Scientist: The target is the transcription factor Pcc1 from Oxymonadida: MEITCDISVDTKNNEDAVILQRALSVDPDLFPQQSSRLLTTNNNQLLIHFRAISAKNLRVNVSGFMDLLALSLQALALADKMQ

The starting binder is a nanobody, numbered sequentially along its chain: QVQLVESGGGLVQAGGSLRLSCAASGRTDSIFIMGWFRQAPGKEREFVAAIGWRDGSTYYADSVKGRFTISRDNAKNTVYLQMNSLKPEDTAVYYCAALEIVYTNGYPNLGVYWGQGTQVTVSS

Backbone model:
Amino acid sequence: MEITCDISVDTKNNEDAVILQRALSVDPDLFPQQSSRLLTTNNNQLLIHFRAISAKNLRVNVSGFMDLLALSLQALALADKMQ
Amino acid sequence: QVQLVESGGGLVQAGGSLRLSCAASGRTDSIFIMGWFRQAPGKEREFVAAIGWRDGSTYYADSVKGRFTISRDNAKNTVYLQMNSLKPEDTAVYYCAALEIVYTNGYPNLGVYWGQGTQVTVSS
């Protein structure tokens, strides 16, 4: 039984989408049979496909990813500010 | 490469306190954010807390605000998580994460690194 969610995140440019895709694809998921995610890019969009065994599992996985994404965007913004 | 080593986990009774440490080694000059995530048995990993390495800005999940405090020691490349008023639902493996930015030909490259985790168990 599989539940899915697709999220599209617009980035400032194509480079940011690729940076995020590469960095956030590294994930030590201890329970890969319960959930997974696949990141791809399309121009200035980061595309995330989530798979989960339950709605609760999906909500937690999506929420955790969005927190990591937010921190990653803050890191990129901070790096721009210091340049 | 960045290597992260967590310590300080253990068994504690509800209402108690623990202090987690995460020491970063290797190429650490490019770290911008360090933080903590946790994963309880049968659940997905969730965000706990993070600190901006250079500006000291702190970020907390709602479930831990007021109880947990993240801090840093830049000289030791170490981040700490002080966990007070612990509850059984805080039981999890706690993972340290580091986010780095490395510039190549003027373009930033983001790296994300994870530790192996440290077990925190809160008994009622």

What is the site like?

Colleague: It is mostly helical. The target's L68, L71, A75, L76, L78 and A79 form a hydrophobic face, with I19 and A23 on another helix and acidic residues such as E15, D16 and D80 around it. All structures and changes in binding here are computed, not measured.

Scientist: Round one makes the binder edits A50V in CDR2 and Y103W in CDR3. Good or bad for predicted binding?

Colleague: Very bad, so the starting design remains the baseline. A50 sits against the target's L71, while Y103 touches the target's A79 and Q83 and hydrogen-bonds to the A79 backbone. The variant has no reliable pose. Valine may crowd the helix, or tryptophan may fail to replace the tyrosine's bond, but the effects can't be separated.

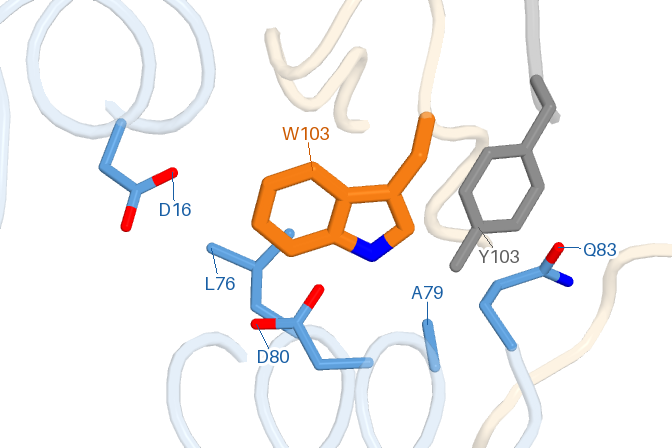
Y103W laid onto the earlier pose near the target's A79, D80 and Q83, with the old side chain gray, the new one orange and target residues blue. Throughout, dashed lines are the polar contacts of just the one model drawn; the text follows the consensus of the predictions, so the two can differ.

Scientist: Does I33L, in CDR1, make the binder less effective in the predictions?

Colleague: Yes, far less. I33 rests on the target's L71, Q74 and A75, and with leucine the binder can't be placed with confidence. The side chains are equally large and similarly greasy, so shape probably matters: isoleucine branches closer to the backbone.

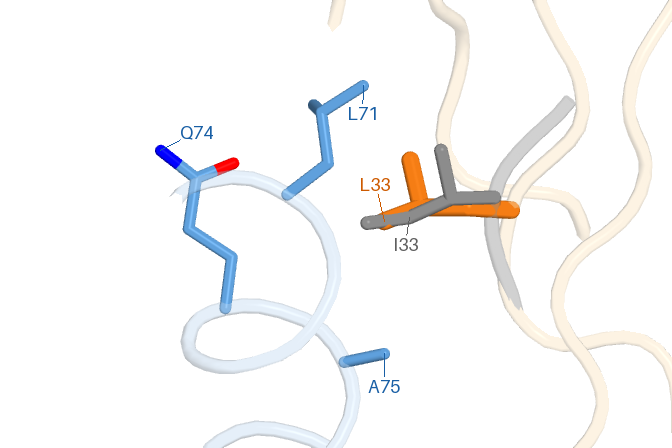
I33L beside the target's L71, Q74 and A75.

Scientist: Is the L99Y variant, in CDR3, predicted to bind worse than the baseline?

Colleague: Yes, much worse. L99 lies against the target's L71 and S72, whereas the tyrosine variant finds no convincing pose. Its extra length or the cost of burying a hydroxyl could be responsible.

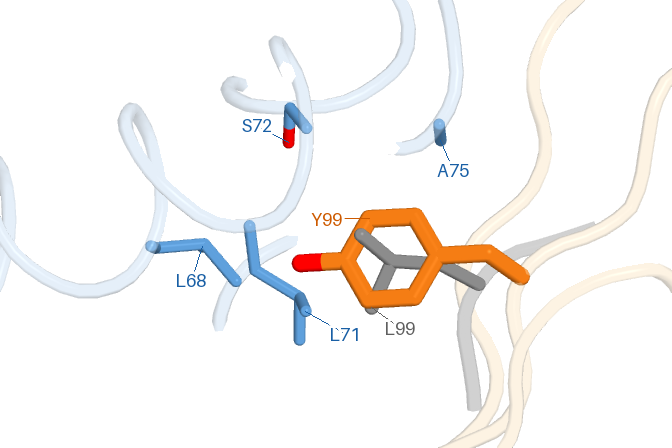
L99Y with the target's L68, L71, S72 and A75.

Scientist: And V112I, also in CDR3: good or bad?

Colleague: Good for predicted binding, and it becomes the baseline. Valine touches the target's A23, while isoleucine reaches L68 instead. The binder's W114 also picks up L68 and its I33 gains L78, though its Q39 loses the target's F31. An extra carbon seems to settle the binder more snugly on the hydrophobic face.

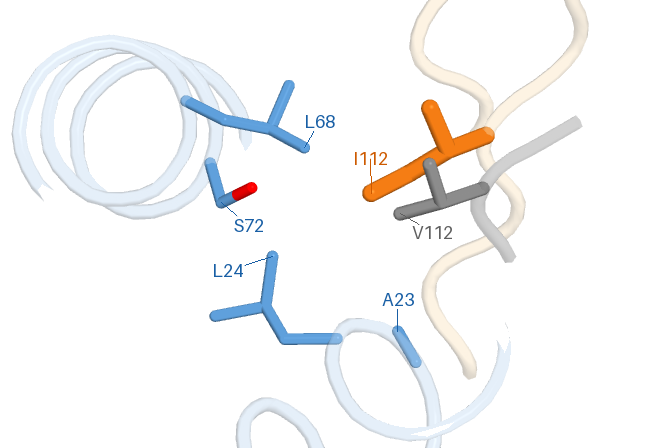
V112I among the target's A23, L24, L68 and S72.

Scientist: Do I33H and the CDR3 edit P108I together weaken predicted binding?

Colleague: Yes, greatly. In the baseline, I33 covers the target's L71, Q74, A75 and L78, and P108 touches its I19. No dependable pose survives the pair. Histidine brings a polar ring to a largely greasy spot, and removing proline may loosen the loop. Either could do the damage.

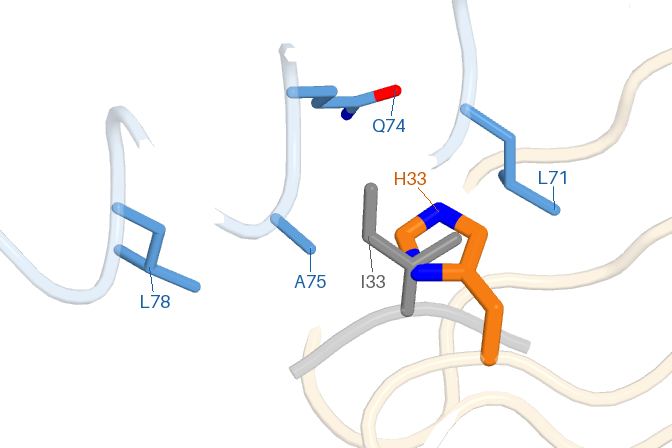
I33H against the target's L71, Q74, A75 and L78.

Scientist: Is a variant with I101F and Y103L, both in CDR3, worse than the baseline?

Colleague: Yes, it is predicted to be far worse. I101 fits against the target's A75, L76 and A79, and Y103 leans on its Q83. The variant's placement is too uncertain to give new contacts. A rigid phenyl ring may suit that patch poorly, but the tyrosine is lost too.

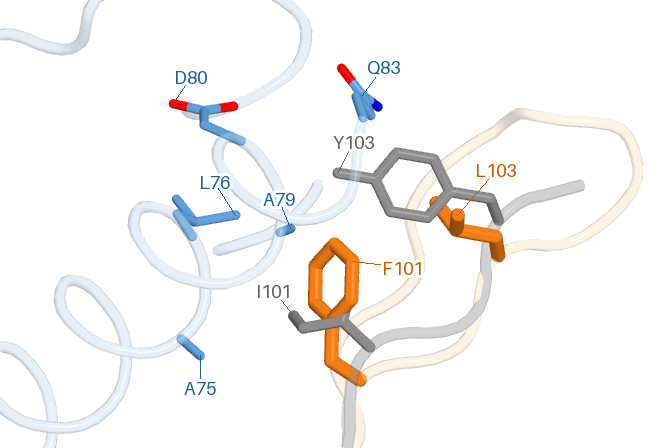
I101F and Y103L near the target's A75, L76, A79 and Q83.

Scientist: Round seven pairs F32Y in CDR1 with L99F. Good or bad?

Colleague: Good, the predictions say, and both edits enter the baseline. Y32 keeps the phenylalanine's contacts with the target's A75, L78, A79 and M82. F99 holds the target's L71 and S72 but gives up A75. The binder's Y103 gains a hydrogen bond to the target's D80 backbone, while its I112 leaves L68. These shifts don't clearly explain the gain, and neither edit can claim it alone. Still, a ring can fit at 99, which suggests that tyrosine's hydroxyl was the trouble there.

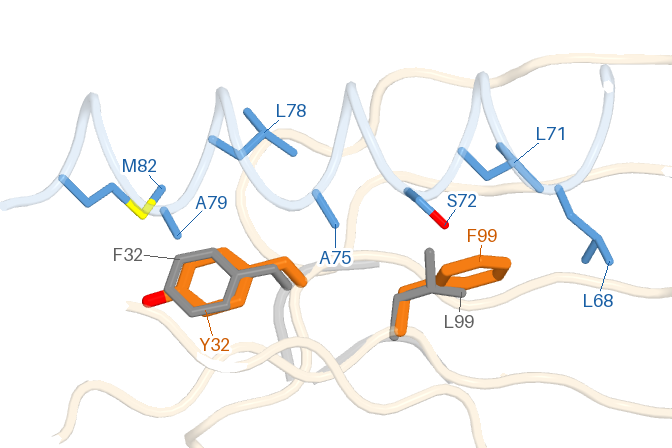
F32Y and L99F along the target's L71, S72, A75, L78, A79 and M82.

Scientist: Does N109E, in CDR3, make the binder less effective?

Colleague: No, it is predicted to be about equally effective, and the baseline stays. N109 only grazes the target's R22. Glutamate could in principle pair with that arginine, but it makes no lasting contact. Hydrogen bonds from the binder's E44 to the target's S35 and from its Y103 to the D80 backbone disappear at little apparent cost.

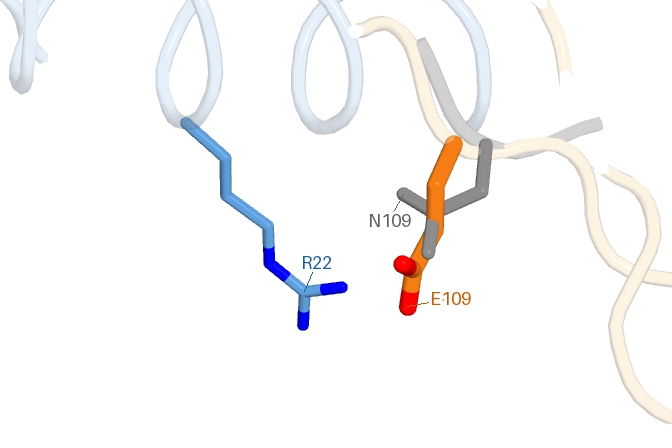
N109E near the target's R22.

Scientist: Do Y32Q and Y103E give a worse binder than the baseline?

Colleague: Yes, worse in the predictions. Q32 still meets the target's A75 and A79 but no longer L78 or M82. E103 loses the tyrosine's backbone hydrogen bonds to the target's A79 and D80, along with its packing on A79 and Q83. Removing both rings probably leaves this end of the helix poorly covered, and glutamate may be unwelcome near the acidic D80.

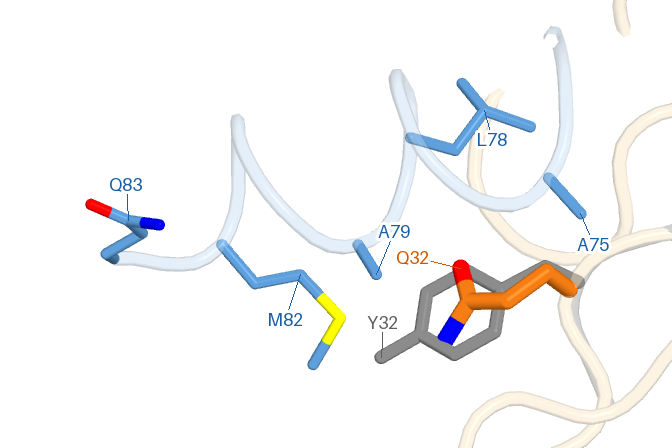
Y32Q beside the target's A75, L78, A79 and M82.

Scientist: I101M with Y103A: good or bad?

Colleague: Very bad for modelled binding. Methionine keeps the target's L76 and A79 but misses A75, which isoleucine reaches. Alanine is too short to replace the tyrosine's hydrogen bonds or packing, and has no stable contact. Both losses may contribute.

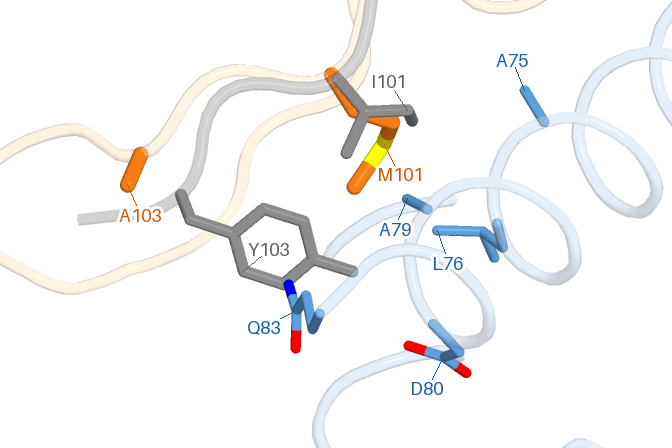
I101M and Y103A with the target's A75, L76, A79, D80 and Q83.

Scientist: Do D55V in CDR2 and L110H in CDR3 reduce predicted binding?

Colleague: Yes, sharply. D55 merely brushes the target's L78, whereas L110 nestles against its A23 and S72. The variant has no trustworthy pose. I suspect a polar histidine fits badly between those helices, although D55V can't be cleared.

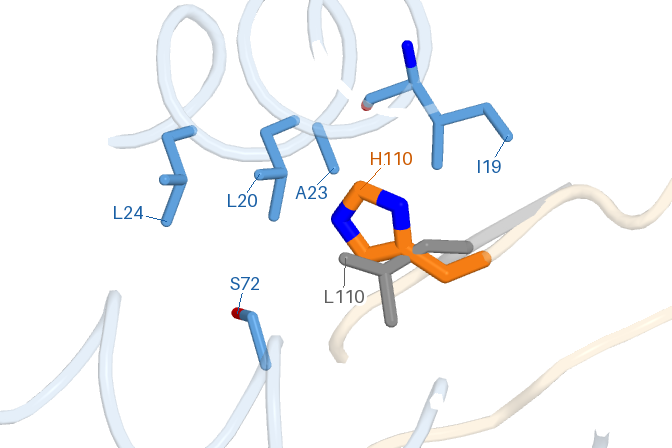
L110H laid onto the earlier pose, among the target's I19, L20, A23 and S72.

Scientist: Is the variant with F99I and Y103L worse than the baseline?

Colleague: Yes, far worse as computed. I99 retains the target's L71 but loses S72. L103 touches only the target's Q83, without the tyrosine's backbone bonds or A79 packing. The binder's L110 gains the target's L76 and its I112 gains A23, but I33 slips off L78 and the binder's R45 comes close to the target's like-charged R37. The whole interface seems to shift, and the blame can't be divided.

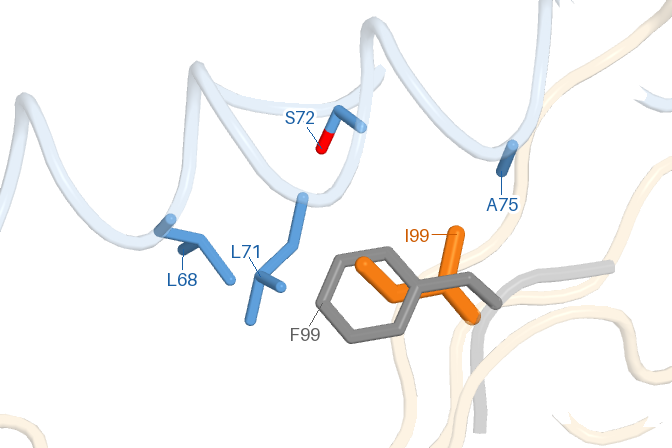
F99I next to the target's L68, L71, S72 and A75.

Scientist: What about I101F with Y103I, good or bad?

Colleague: Very bad, by prediction. Like methionine, F101 contacts the target's L76 and A79 but loses A75. I103 hardly reaches the target's Q83 and has no hydroxyl for the backbone bonds. The binder's P108 also takes over the target's E15 from Y107. Larger side chains at 101 may sit less neatly on the helix, though each has come with an edit at 103.

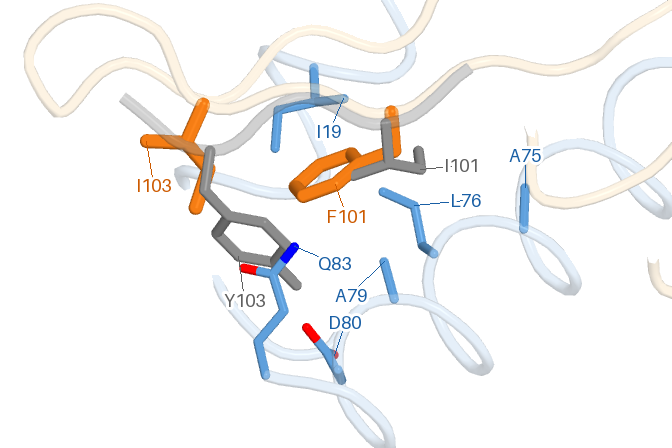
I101F and Y103I around the target's A75, L76, A79, D80 and Q83.

Scientist: Do Y107E and P108K, neighbours in CDR3, make the binder less effective?

Colleague: No, it is predicted to be more effective, and both join the baseline. K108 preserves proline's packing on the target's I19 and L76, adds packing and a backbone hydrogen bond to E15, and forms salt bridges with D16 and D80. Lysine suits this spot chemically, with a carbon chain for the hydrophobic residues and a charged tip for the acids. E107 only skims the target's E15, where tyrosine packed. The binder's Y103 loses its hold on A79, and E44 its bond to the target's S35. The lysine looks the likelier source of the gain, but it isn't tested alone.

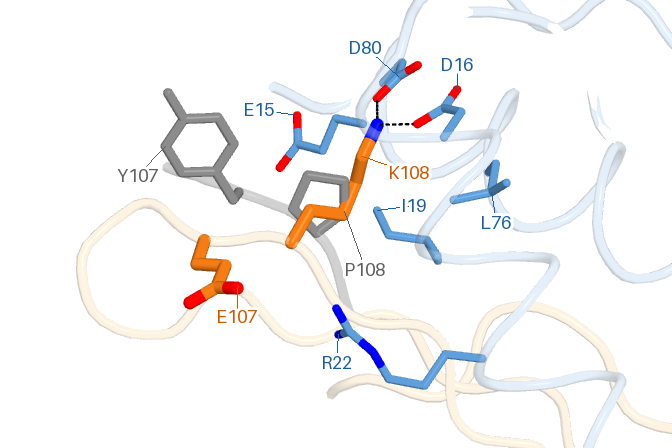
P108K and Y107E near the target's E15, D16, I19, L76 and D80.

Scientist: Is a variant with I101V and T104V, both in CDR3, worse than the baseline?

Colleague: No, the two are roughly equivalent in the predictions, so the baseline holds. Valine at 101 keeps the target's A75, L76 and A79, suggesting that a compact side chain branched near the backbone is enough. Neither threonine nor valine at 104 engages the target consistently.

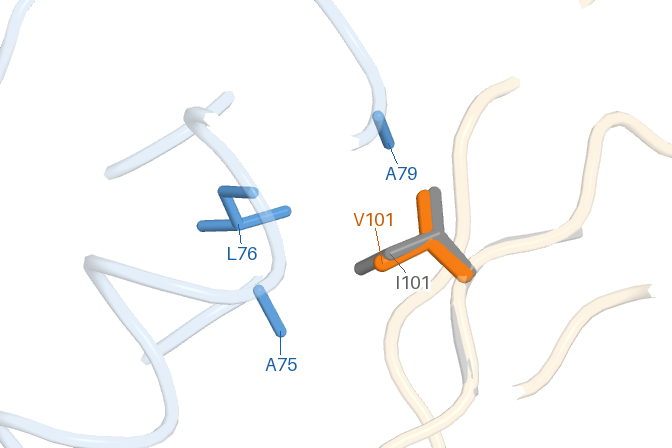
I101V against the target's A75, L76 and A79.

Scientist: G52N, in CDR2: good or bad?

Colleague: Neither, in the predictions, and it isn't kept. Glycine has no steady contact, while asparagine reaches the target's L78. However, the binder's Y59 loses its hydrogen bond to the target's Q74, so gain and loss may cancel.

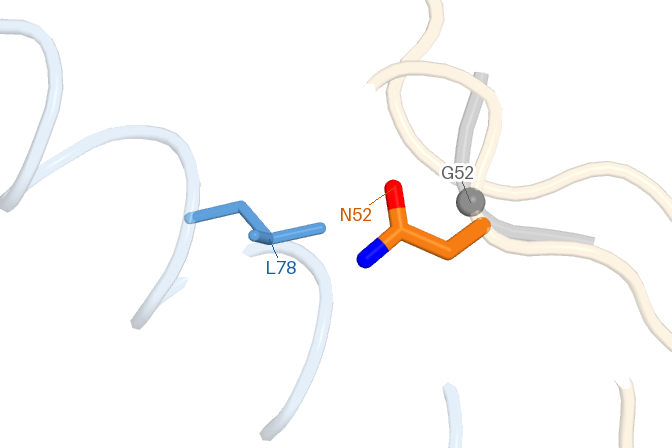
G52N beside the target's L78.

Scientist: Does G52N combined with the CDR3 edit V102F make the binder less effective?

Colleague: No, predicted binding is about the same, and the baseline is unchanged. N52 again meets the target's L78 while Y59 loses its Q74 bond. The binder's F99 gains the target's L68, but position 102 stays uninvolved as valine or phenylalanine, so the added ring seems to offer little.

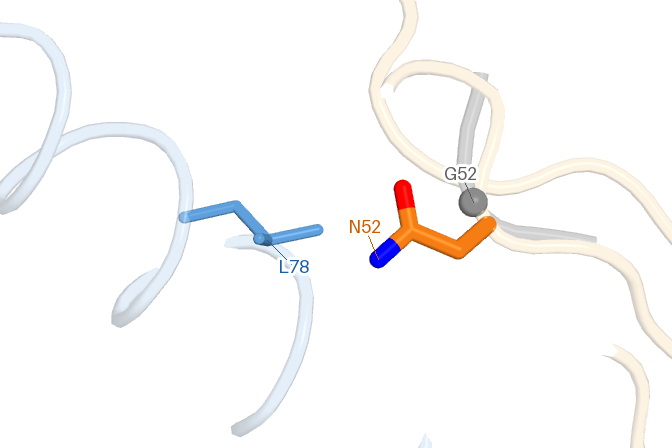
G52N, from the paired variant, near the target's L78.

Scientist: Which design is best overall?

Colleague: The baseline from round fourteen, carrying F32Y, L99F, Y107E, P108K and V112I. It has a confidently modelled interface and is predicted to bind far better than the start: QVQLVESGGGLVQAGGSLRLSCAASGRTDSIYIMGWFRQAPGKEREFVAAIGWRDGSTYYADSVKGRFTISRDNAKNTVYLQMNSLKPEDTAVYYCAAFEIVYTNGEKNLGIYWGQGTQVTVSS

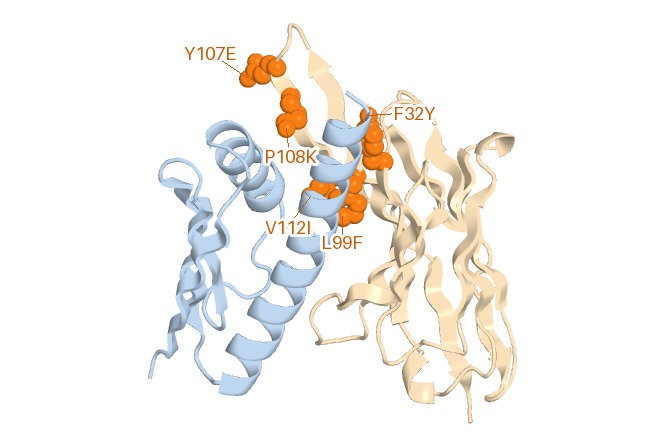
The final complex, with the target pale blue, the binder pale orange and side chains that differ from the start as orange spheres.

Scientist: So what does this target want from a binder?

Colleague: The predictions favor close hydrophobic cover of the target's helix from L68 to M82. On the binder, that means an aromatic at 32, isoleucine at 33, phenylalanine at 99, and isoleucine or valine at 101, supported by F37, F47, A50 and W114. They also favor keeping L110 against the target's I19, A23 and S72, and isoleucine at 112, although its direct contact doesn't persist.

At the rim, the favored design pairs the binder's K108 with the target's D16 and D80, and its R45 with the target's D27. Tyrosine is the safest choice at 103: every variant replacing it fares worse, though always with another edit present.

The predictions argue against leucine at 33 and tyrosine at 99. With less certainty, since these edits come in pairs, they disfavor histidine at 33 or 110, glutamine at 32, valine at 50, isoleucine at 99 and larger side chains at 101. The edits tried at 52, 102, 104 and 109 offer little either way.